# Side-chain changes in a minibinder modelled against CheB

The binder covered a surface formed by helices and adjoining loops, where nonpolar side chains lay close to acidic residues and a histidine. This surface belonged to the chemotaxis-specific methylesterase CheB of candidate division NC10 bacterium CSP1-5, possibly represented here by a single domain. All structures and effects on binding described below were computed, and none was measured in a laboratory.

Target sequence: MKKIKILLANRPRMLREVVREIIEAQPDMEVVGEVPDPVELLVAVKDTVADAVILDLEDSEEPGLASHLLAGYPNLTIVGLAPNGKTAFVRPGRREIVDPTGANILSALRQASMSPCSSEEQVKKGESP

Starting sequence of the 63-residue minibinder: NRIEIQRVVRLPRGIFAVRYRDIDGDEIVPRFLYPSGSAEDVNGRRFPRPPRALRRAHARLIQ

Here is the predicted structure of the unmutated complex.
């Protein structure tokens, strides 16, 4: 099974170290680089063939760095994390606010990788074909 | 200010992403150079008239 290849681009070193430890504990993930500089990140995504990048929340805002990453790499998953740990979201597509525990970051990475379309139960609609 | 271009990445639509060093090291500077001559930072802030040193570097890249 292929590992999810992740680049770490958060500028605070302590945050990158925490996230690296969480990811490297997972058998289905690997950190393929740490690249806090935005221009070097654009090169590194191509060079590493990364599946996802994790960067600071403000760097993941549209417009800006995230838009240029997605324009060049439309299949890339971007996870933005606030330095205070209170906010995260996933791109492309829907913005989510997640309590950013390690488990929530991992869940977001796995979910974005596996299912580009949201799966939702249809109990409320009550349809029965 | 004097700048040293360290990396250039060509993006779609004629945009250059540039990493450069301001020799003095103090200024906030754009990272994306548009064909129009305007620039943009990593947060999407636009600079219709980027600093002169960056405009000169951009002109050299277009050549």

In the starting model, binder R7 and R19 formed salt bridges with the target's acidic residues, while binder L11, I15 and F32 gathered around target H68. Each design was made from the best one so far, the incumbent, and compared with it. All changes refer to binder positions.

## 1. F32L

F32L brought a predicted loss in complex formation. Binder F32, on strand 3, had rested against target L65 and H68, whereas the leucine variant could not be placed reliably on the target. Leucine is also hydrophobic, but it presumably lacked the reach and flat face of the ring.

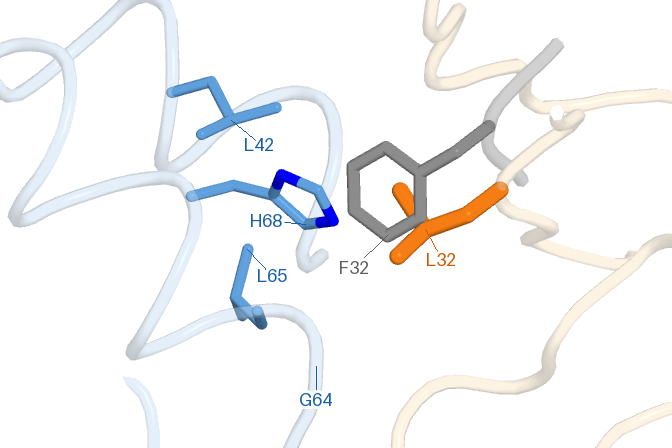
F32L beside target L42, G64, L65 and H68, with the old side chain in gray, the new one in orange and target residues in blue. Throughout, dashed lines are the polar contacts of just the one model drawn; some don't hold up in repeat predictions, and the text doesn't count them.

## 2. F32K

The predicted effect of F32K on affinity was detrimental, and no dependable complex emerged. Lysine replaced the ring next to target L65 and H68 with a flexible, charged chain, probably a poor match for that largely nonpolar spot.

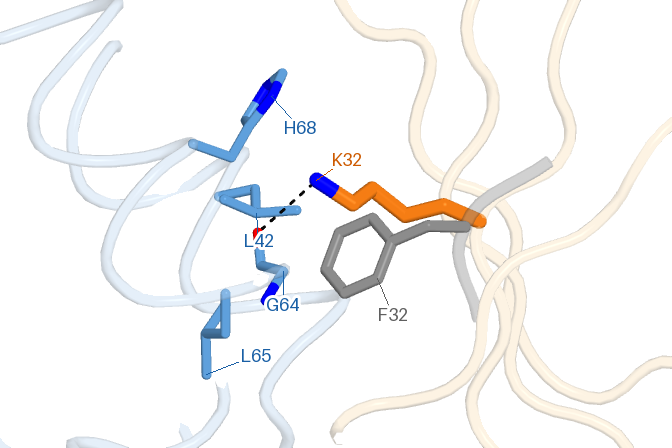
F32K with target L42, G64, L65 and H68.

## 3. D41E

D41E was predicted to bind more weakly than the incumbent. Binder D41, on strand 4, had only grazed target G64, yet lengthening it without altering its charge left the binding mode uncertain. So marginal a contact did not explain the loss.

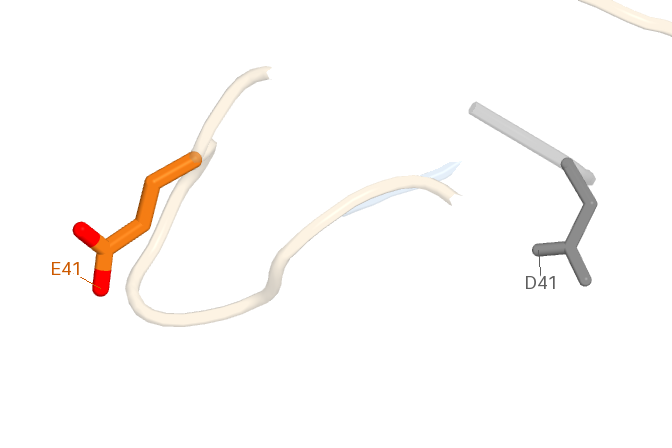
D41E laid onto the earlier design's pose, with no target residue near enough to draw.

## 4. R7G/A17G/R19K/F32W

In the model, R7G/A17G/R19K/F32W appeared to impair binding, and no convincing pose remained. Binder R7 had lain against target V39 and V43 and paired with target E40, binder A17 had touched target V39, and binder R19 had bridged target D37 and E40. Glycines tend to destabilize strands, lysine offers fewer hydrogen bonds than arginine, and tryptophan may have crowded target L65 and H68, but these effects could not be separated.

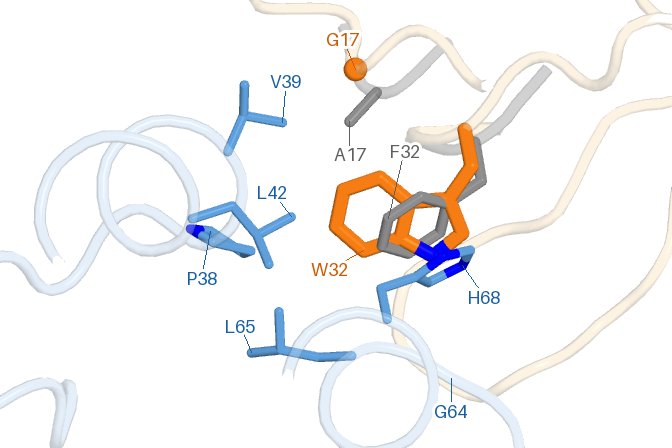
F32W and A17G with target P38, V39, L42, G64, L65 and H68.

## 5. R31K

R31K produced a large predicted gain and became the incumbent. Binder R31, on strand 3, had just brushed target D37, and the lysine made no lasting contact at all. Elsewhere, binder P30 came to rest on target P38, while binder R7 left target V43. These shifts suggested a small adjustment of the pose but hardly accounted for the size of the gain.

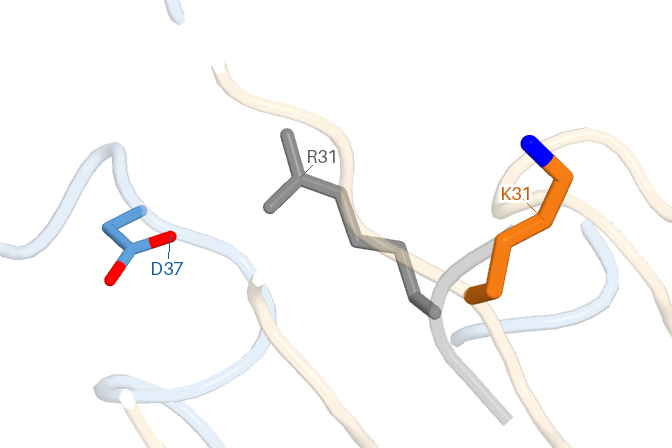
R31K near target D37.

## 6. F32H

The expected effect of F32H on affinity was strongly detrimental, with no credible placement of the binder. Histidine retained a flat ring where phenylalanine had met target L65 and H68, but a smaller and more polar one. Aromatic character alone therefore seemed insufficient.

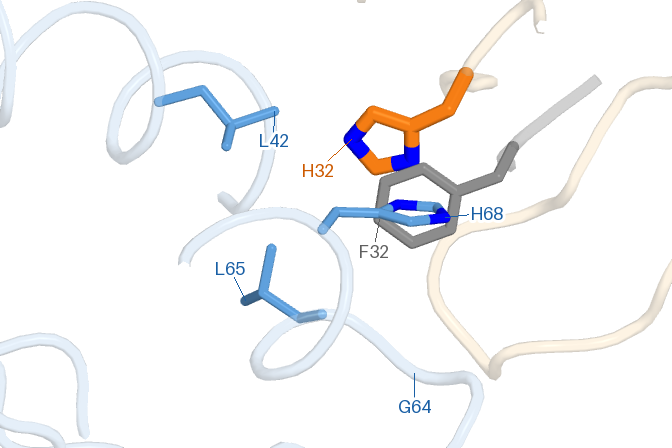
F32H with target L42, G64, L65 and H68.

## 7. P30W

Against the incumbent, P30W was predicted to bind more strongly, and it was carried forward. Proline at this strand 3 position had reached only target P38. Tryptophan spread across target D37, P38 and V39 and formed a hydrogen bond with D37. Its broad indole ring, which carries a hydrogen-bond donor, plausibly suited a patch where an acid adjoined nonpolar residues.

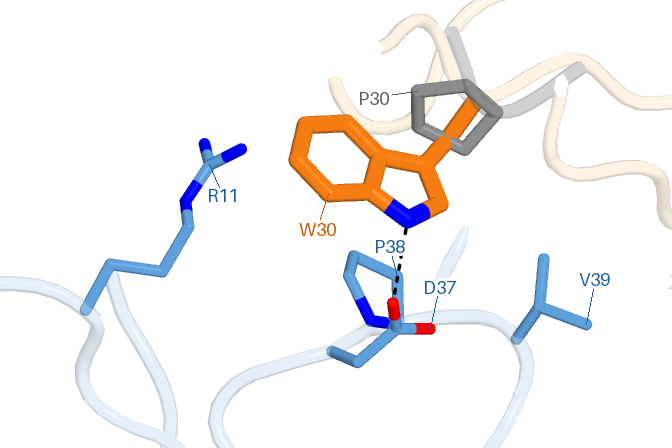
P30W with target R11, D37, P38 and V39.

## 8. R56E

R56E appeared to have essentially no effect on modelled binding and was not retained. Neither arginine nor glutamate at this position in the binder's helix engaged the target steadily, which probably explained why the charge reversal was tolerated.

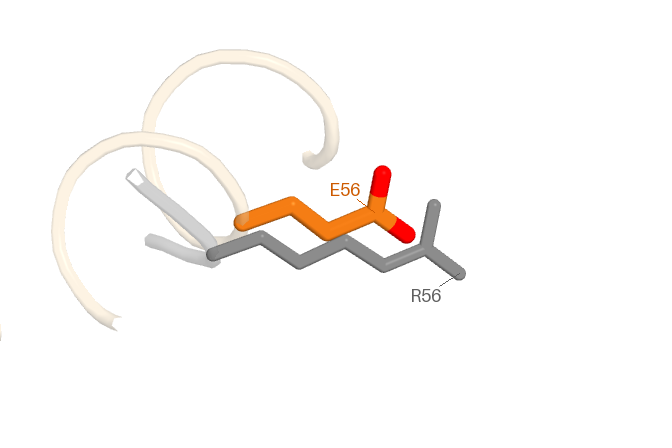
R56E, with no target residue within drawing range.

## 9. V42T

V42T made no appreciable difference to predicted complex formation, so the incumbent stayed. Like valine, threonine in this binder loop leaned on target P38 and kept the backbone hydrogen bonds to target G64 and L65. The side chains are similar in shape, and the added hydroxyl found no partner in this model.

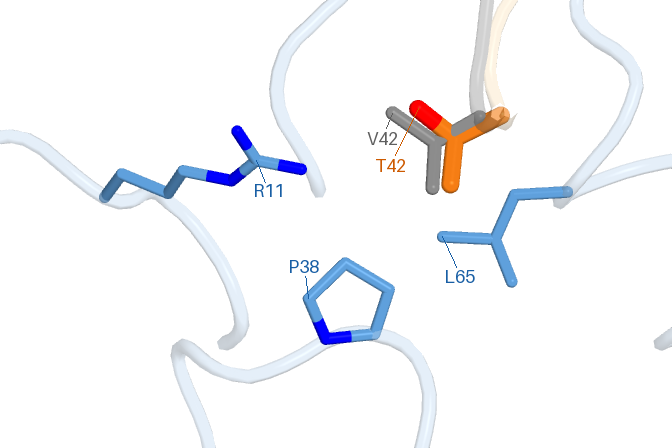
V42T with target R11, P38 and L65.

## 10. L11V/A17V/R19A/N43E

The computed effect of L11V/A17V/R19A/N43E on affinity was severely detrimental, and the pose became unreliable. Binder L11 had contacted target L42 and H68, while binder A17 had skimmed target V39 and L42. Alanine could not preserve the salt bridges from binder R19 to target D37 and E40. Binder N43 had lain against target E58 and hydrogen-bonded to target S60 through backbone, so a glutamate there risked repulsion. No single change could be held responsible.

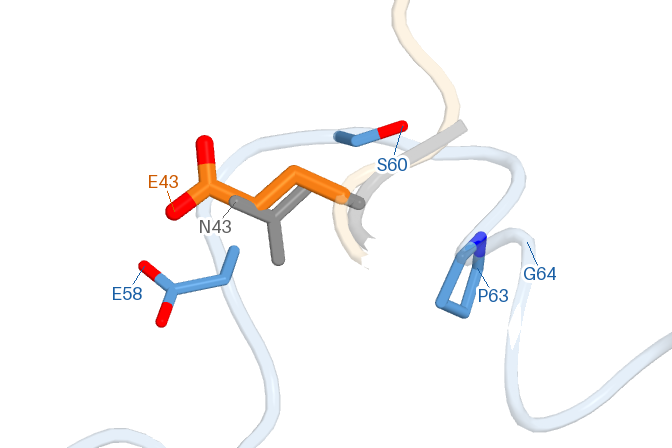
N43E laid onto the earlier design's pose, with target E58, S60, P63 and G64.

## 11. R13Y/F32A/E40Y/G44E

R13Y/F32A/E40Y/G44E was predicted to bind far more weakly than the incumbent and yielded no trustworthy complex. Alanine removed the ring that now contacted target L42, L65 and H68, and tyrosine replaced binder E40, a hydrogen-bond partner of target H68. Binder G44 had lain at the fringe of target E62, P63 and G64, whereas binder R13 had no regular contact. Disruption around target H68 was a plausible cause, although it was not isolated.

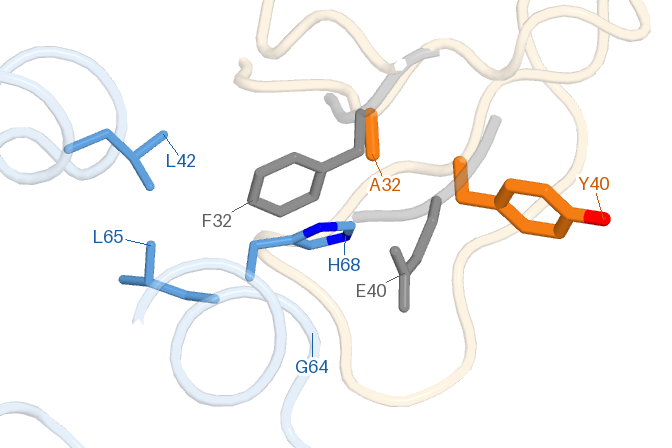
F32A and E40Y laid onto the earlier design's pose, with target L42, G64, L65 and H68.

## 12. F32Y

F32Y appeared to impair modelled binding greatly, leaving no well-defined pose. Tyrosine merely added a hydroxyl to the ring that had lain against target L42, L65 and H68. The site may have offered that group too little room or no suitable partner.

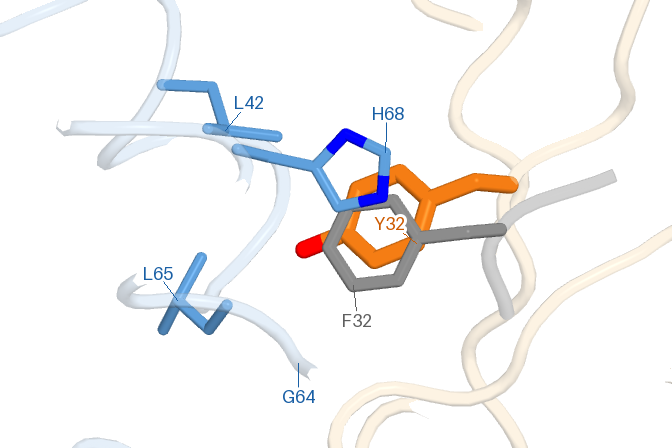
F32Y with target L42, G64, L65 and H68.

## 13. K31R/S36D/V42T/N43T

K31R/S36D/V42T/N43T gave a predicted gain in complex formation and became the incumbent. Binder positions 31 and 36 had no persistent target contact before or after. Binder T42 now hydrogen-bonded to target R11 and D59 and kept its contact with P38 and its backbone bond to L65, though not that to G64. Binder E40 instead gained a bond to the target G64 backbone. Binder T43 stayed against target E58 without the earlier bond to S60.

The new polar network may have helped, but V42T alone had been neutral, so the gain belonged to the combination. The return of arginine at position 31 also showed that lysine was not required in this setting.

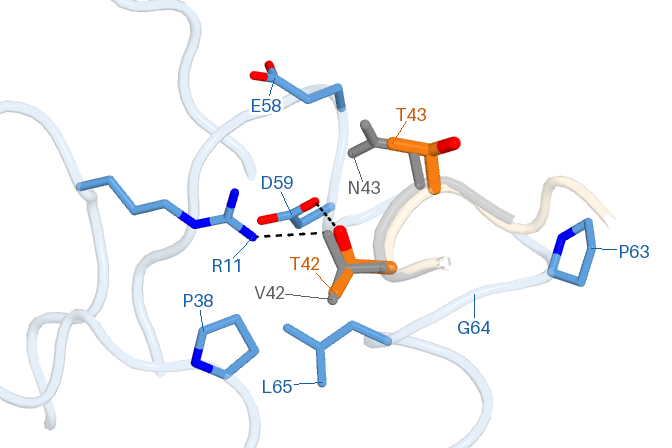
V42T and N43T with target R11, P38, E58, D59, P63, G64 and L65.

## 14. R19Y

The predicted effect of R19Y on affinity was highly detrimental, and the binder no longer had a dependable pose. From strand 2, binder R19 had formed salt bridges with target D37 and E40. Neutral tyrosine could not replace them, which suggested that this acidic pair called for a positive charge.

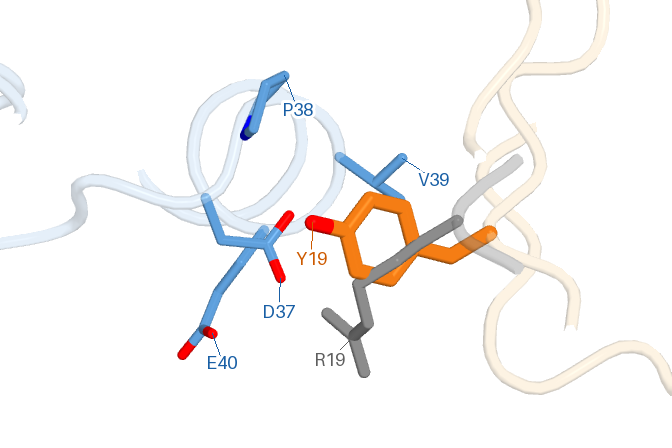
R19Y with target D37, P38, V39 and E40.

## 15. F32Y

Made on the newer incumbent, F32Y was again predicted to be weaker, though by a smaller margin. This time a pose survived, in which tyrosine kept contact with target L65 and H68 but lost target L42. The hydroxyl perhaps prevented the ring from seating as fully as phenylalanine had.

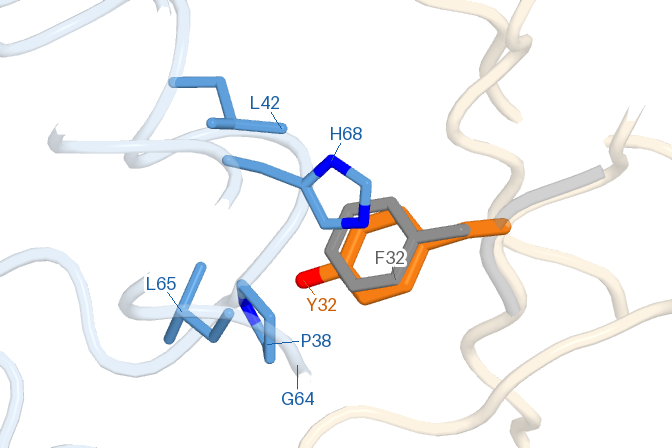
F32Y with target P38, L42, G64, L65 and H68.

## 16. E40R

E40R appeared to impair computed binding severely, and no reliable arrangement was found. Binder E40, on strand 4, had hydrogen-bonded to target H68 and the backbone of G64. Arginine is longer and donates hydrogen bonds where glutamate accepts them, so it probably could not serve the same partners.

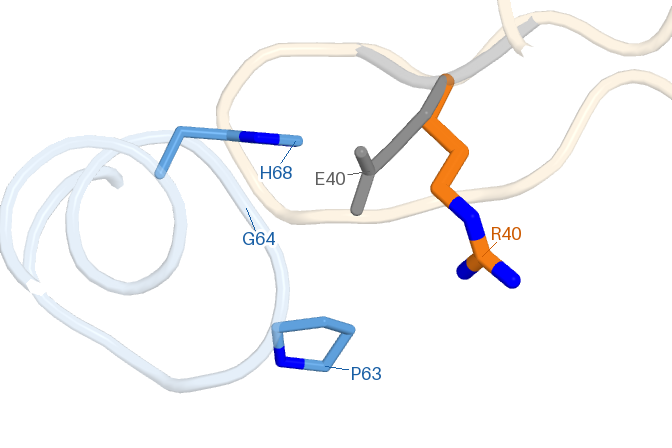
E40R laid onto the earlier design's pose, with target P63, G64 and H68.

## 17. L11I/Y34D/E40N/R46K

L11I/Y34D/E40N/R46K caused a large predicted loss in complex formation, although a pose remained. Binder I11 preserved the contacts with target L42 and H68. Binder D34, however, lost the hydrogen bond that tyrosine had made to target H68, and binder N40 kept its bond to H68 but not to G64. Binder K46 came marginally within reach of target E62.

Elsewhere, binder T42 lost its bond to target D59 and binder T43 left target E58, while binder P12 met target G72 and binder W30 met target R11. The thinner hydrogen-bond network may have outweighed these additions, but no individual change could be blamed.

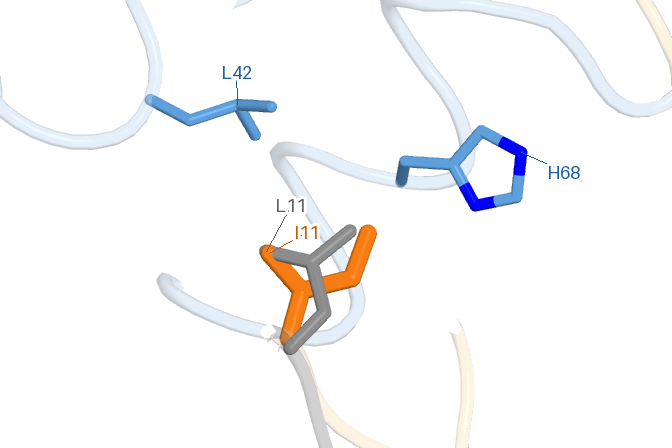
L11I with target L42 and H68.

## The preferred design and what the target favored

Design 13 was the best overall, with a confidently modelled interface and far stronger predicted binding than the start. It carried P30W/S36D/V42T/N43T, position 31 having returned to arginine.

Final sequence: NRIEIQRVVRLPRGIFAVRYRDIDGDEIVWRFLYPDGSAEDTTGRRFPRPPRALRRAHARLIQ

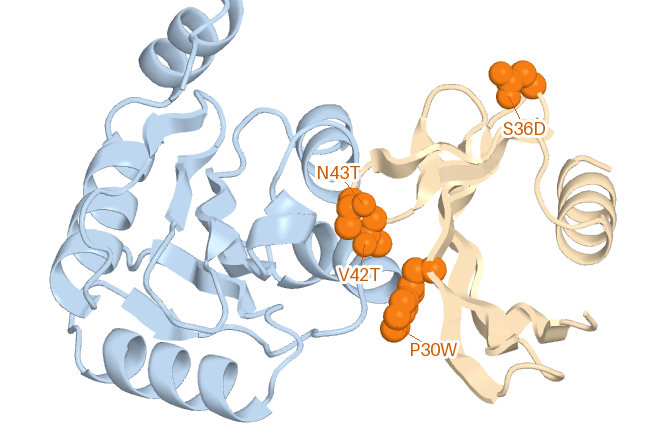
The whole final complex, with the target in pale blue, the binder in pale orange and side chains that differ from the start as orange spheres.

The predictions favored a hydrophobic core over target L42, L65 and H68, centred on phenylalanine at binder position 32 and supported by binder L11 and I15. Leucine, lysine, histidine and tyrosine each fared worse at position 32. Target H68 also drew hydrogen bonds from binder Y34 and from an acceptor at position 40, where glutamate additionally reached the target G64 backbone.

Around target D37, P38, V39 and E40, the models favored tryptophan at binder position 30 and arginine at 19. Binder R7 added a salt bridge to target E40, and binder V9 covered target V39 and V43, although neither was tested alone. In the binder loop, valine or threonine suited position 42, with its backbone bonded to target L65, while threonines at 42 and 43 were favored only as part of a combination.

The predictions argued against replacing F32, removing the charge at binder position 19, reversing it at position 40, or lengthening D41 to glutamate.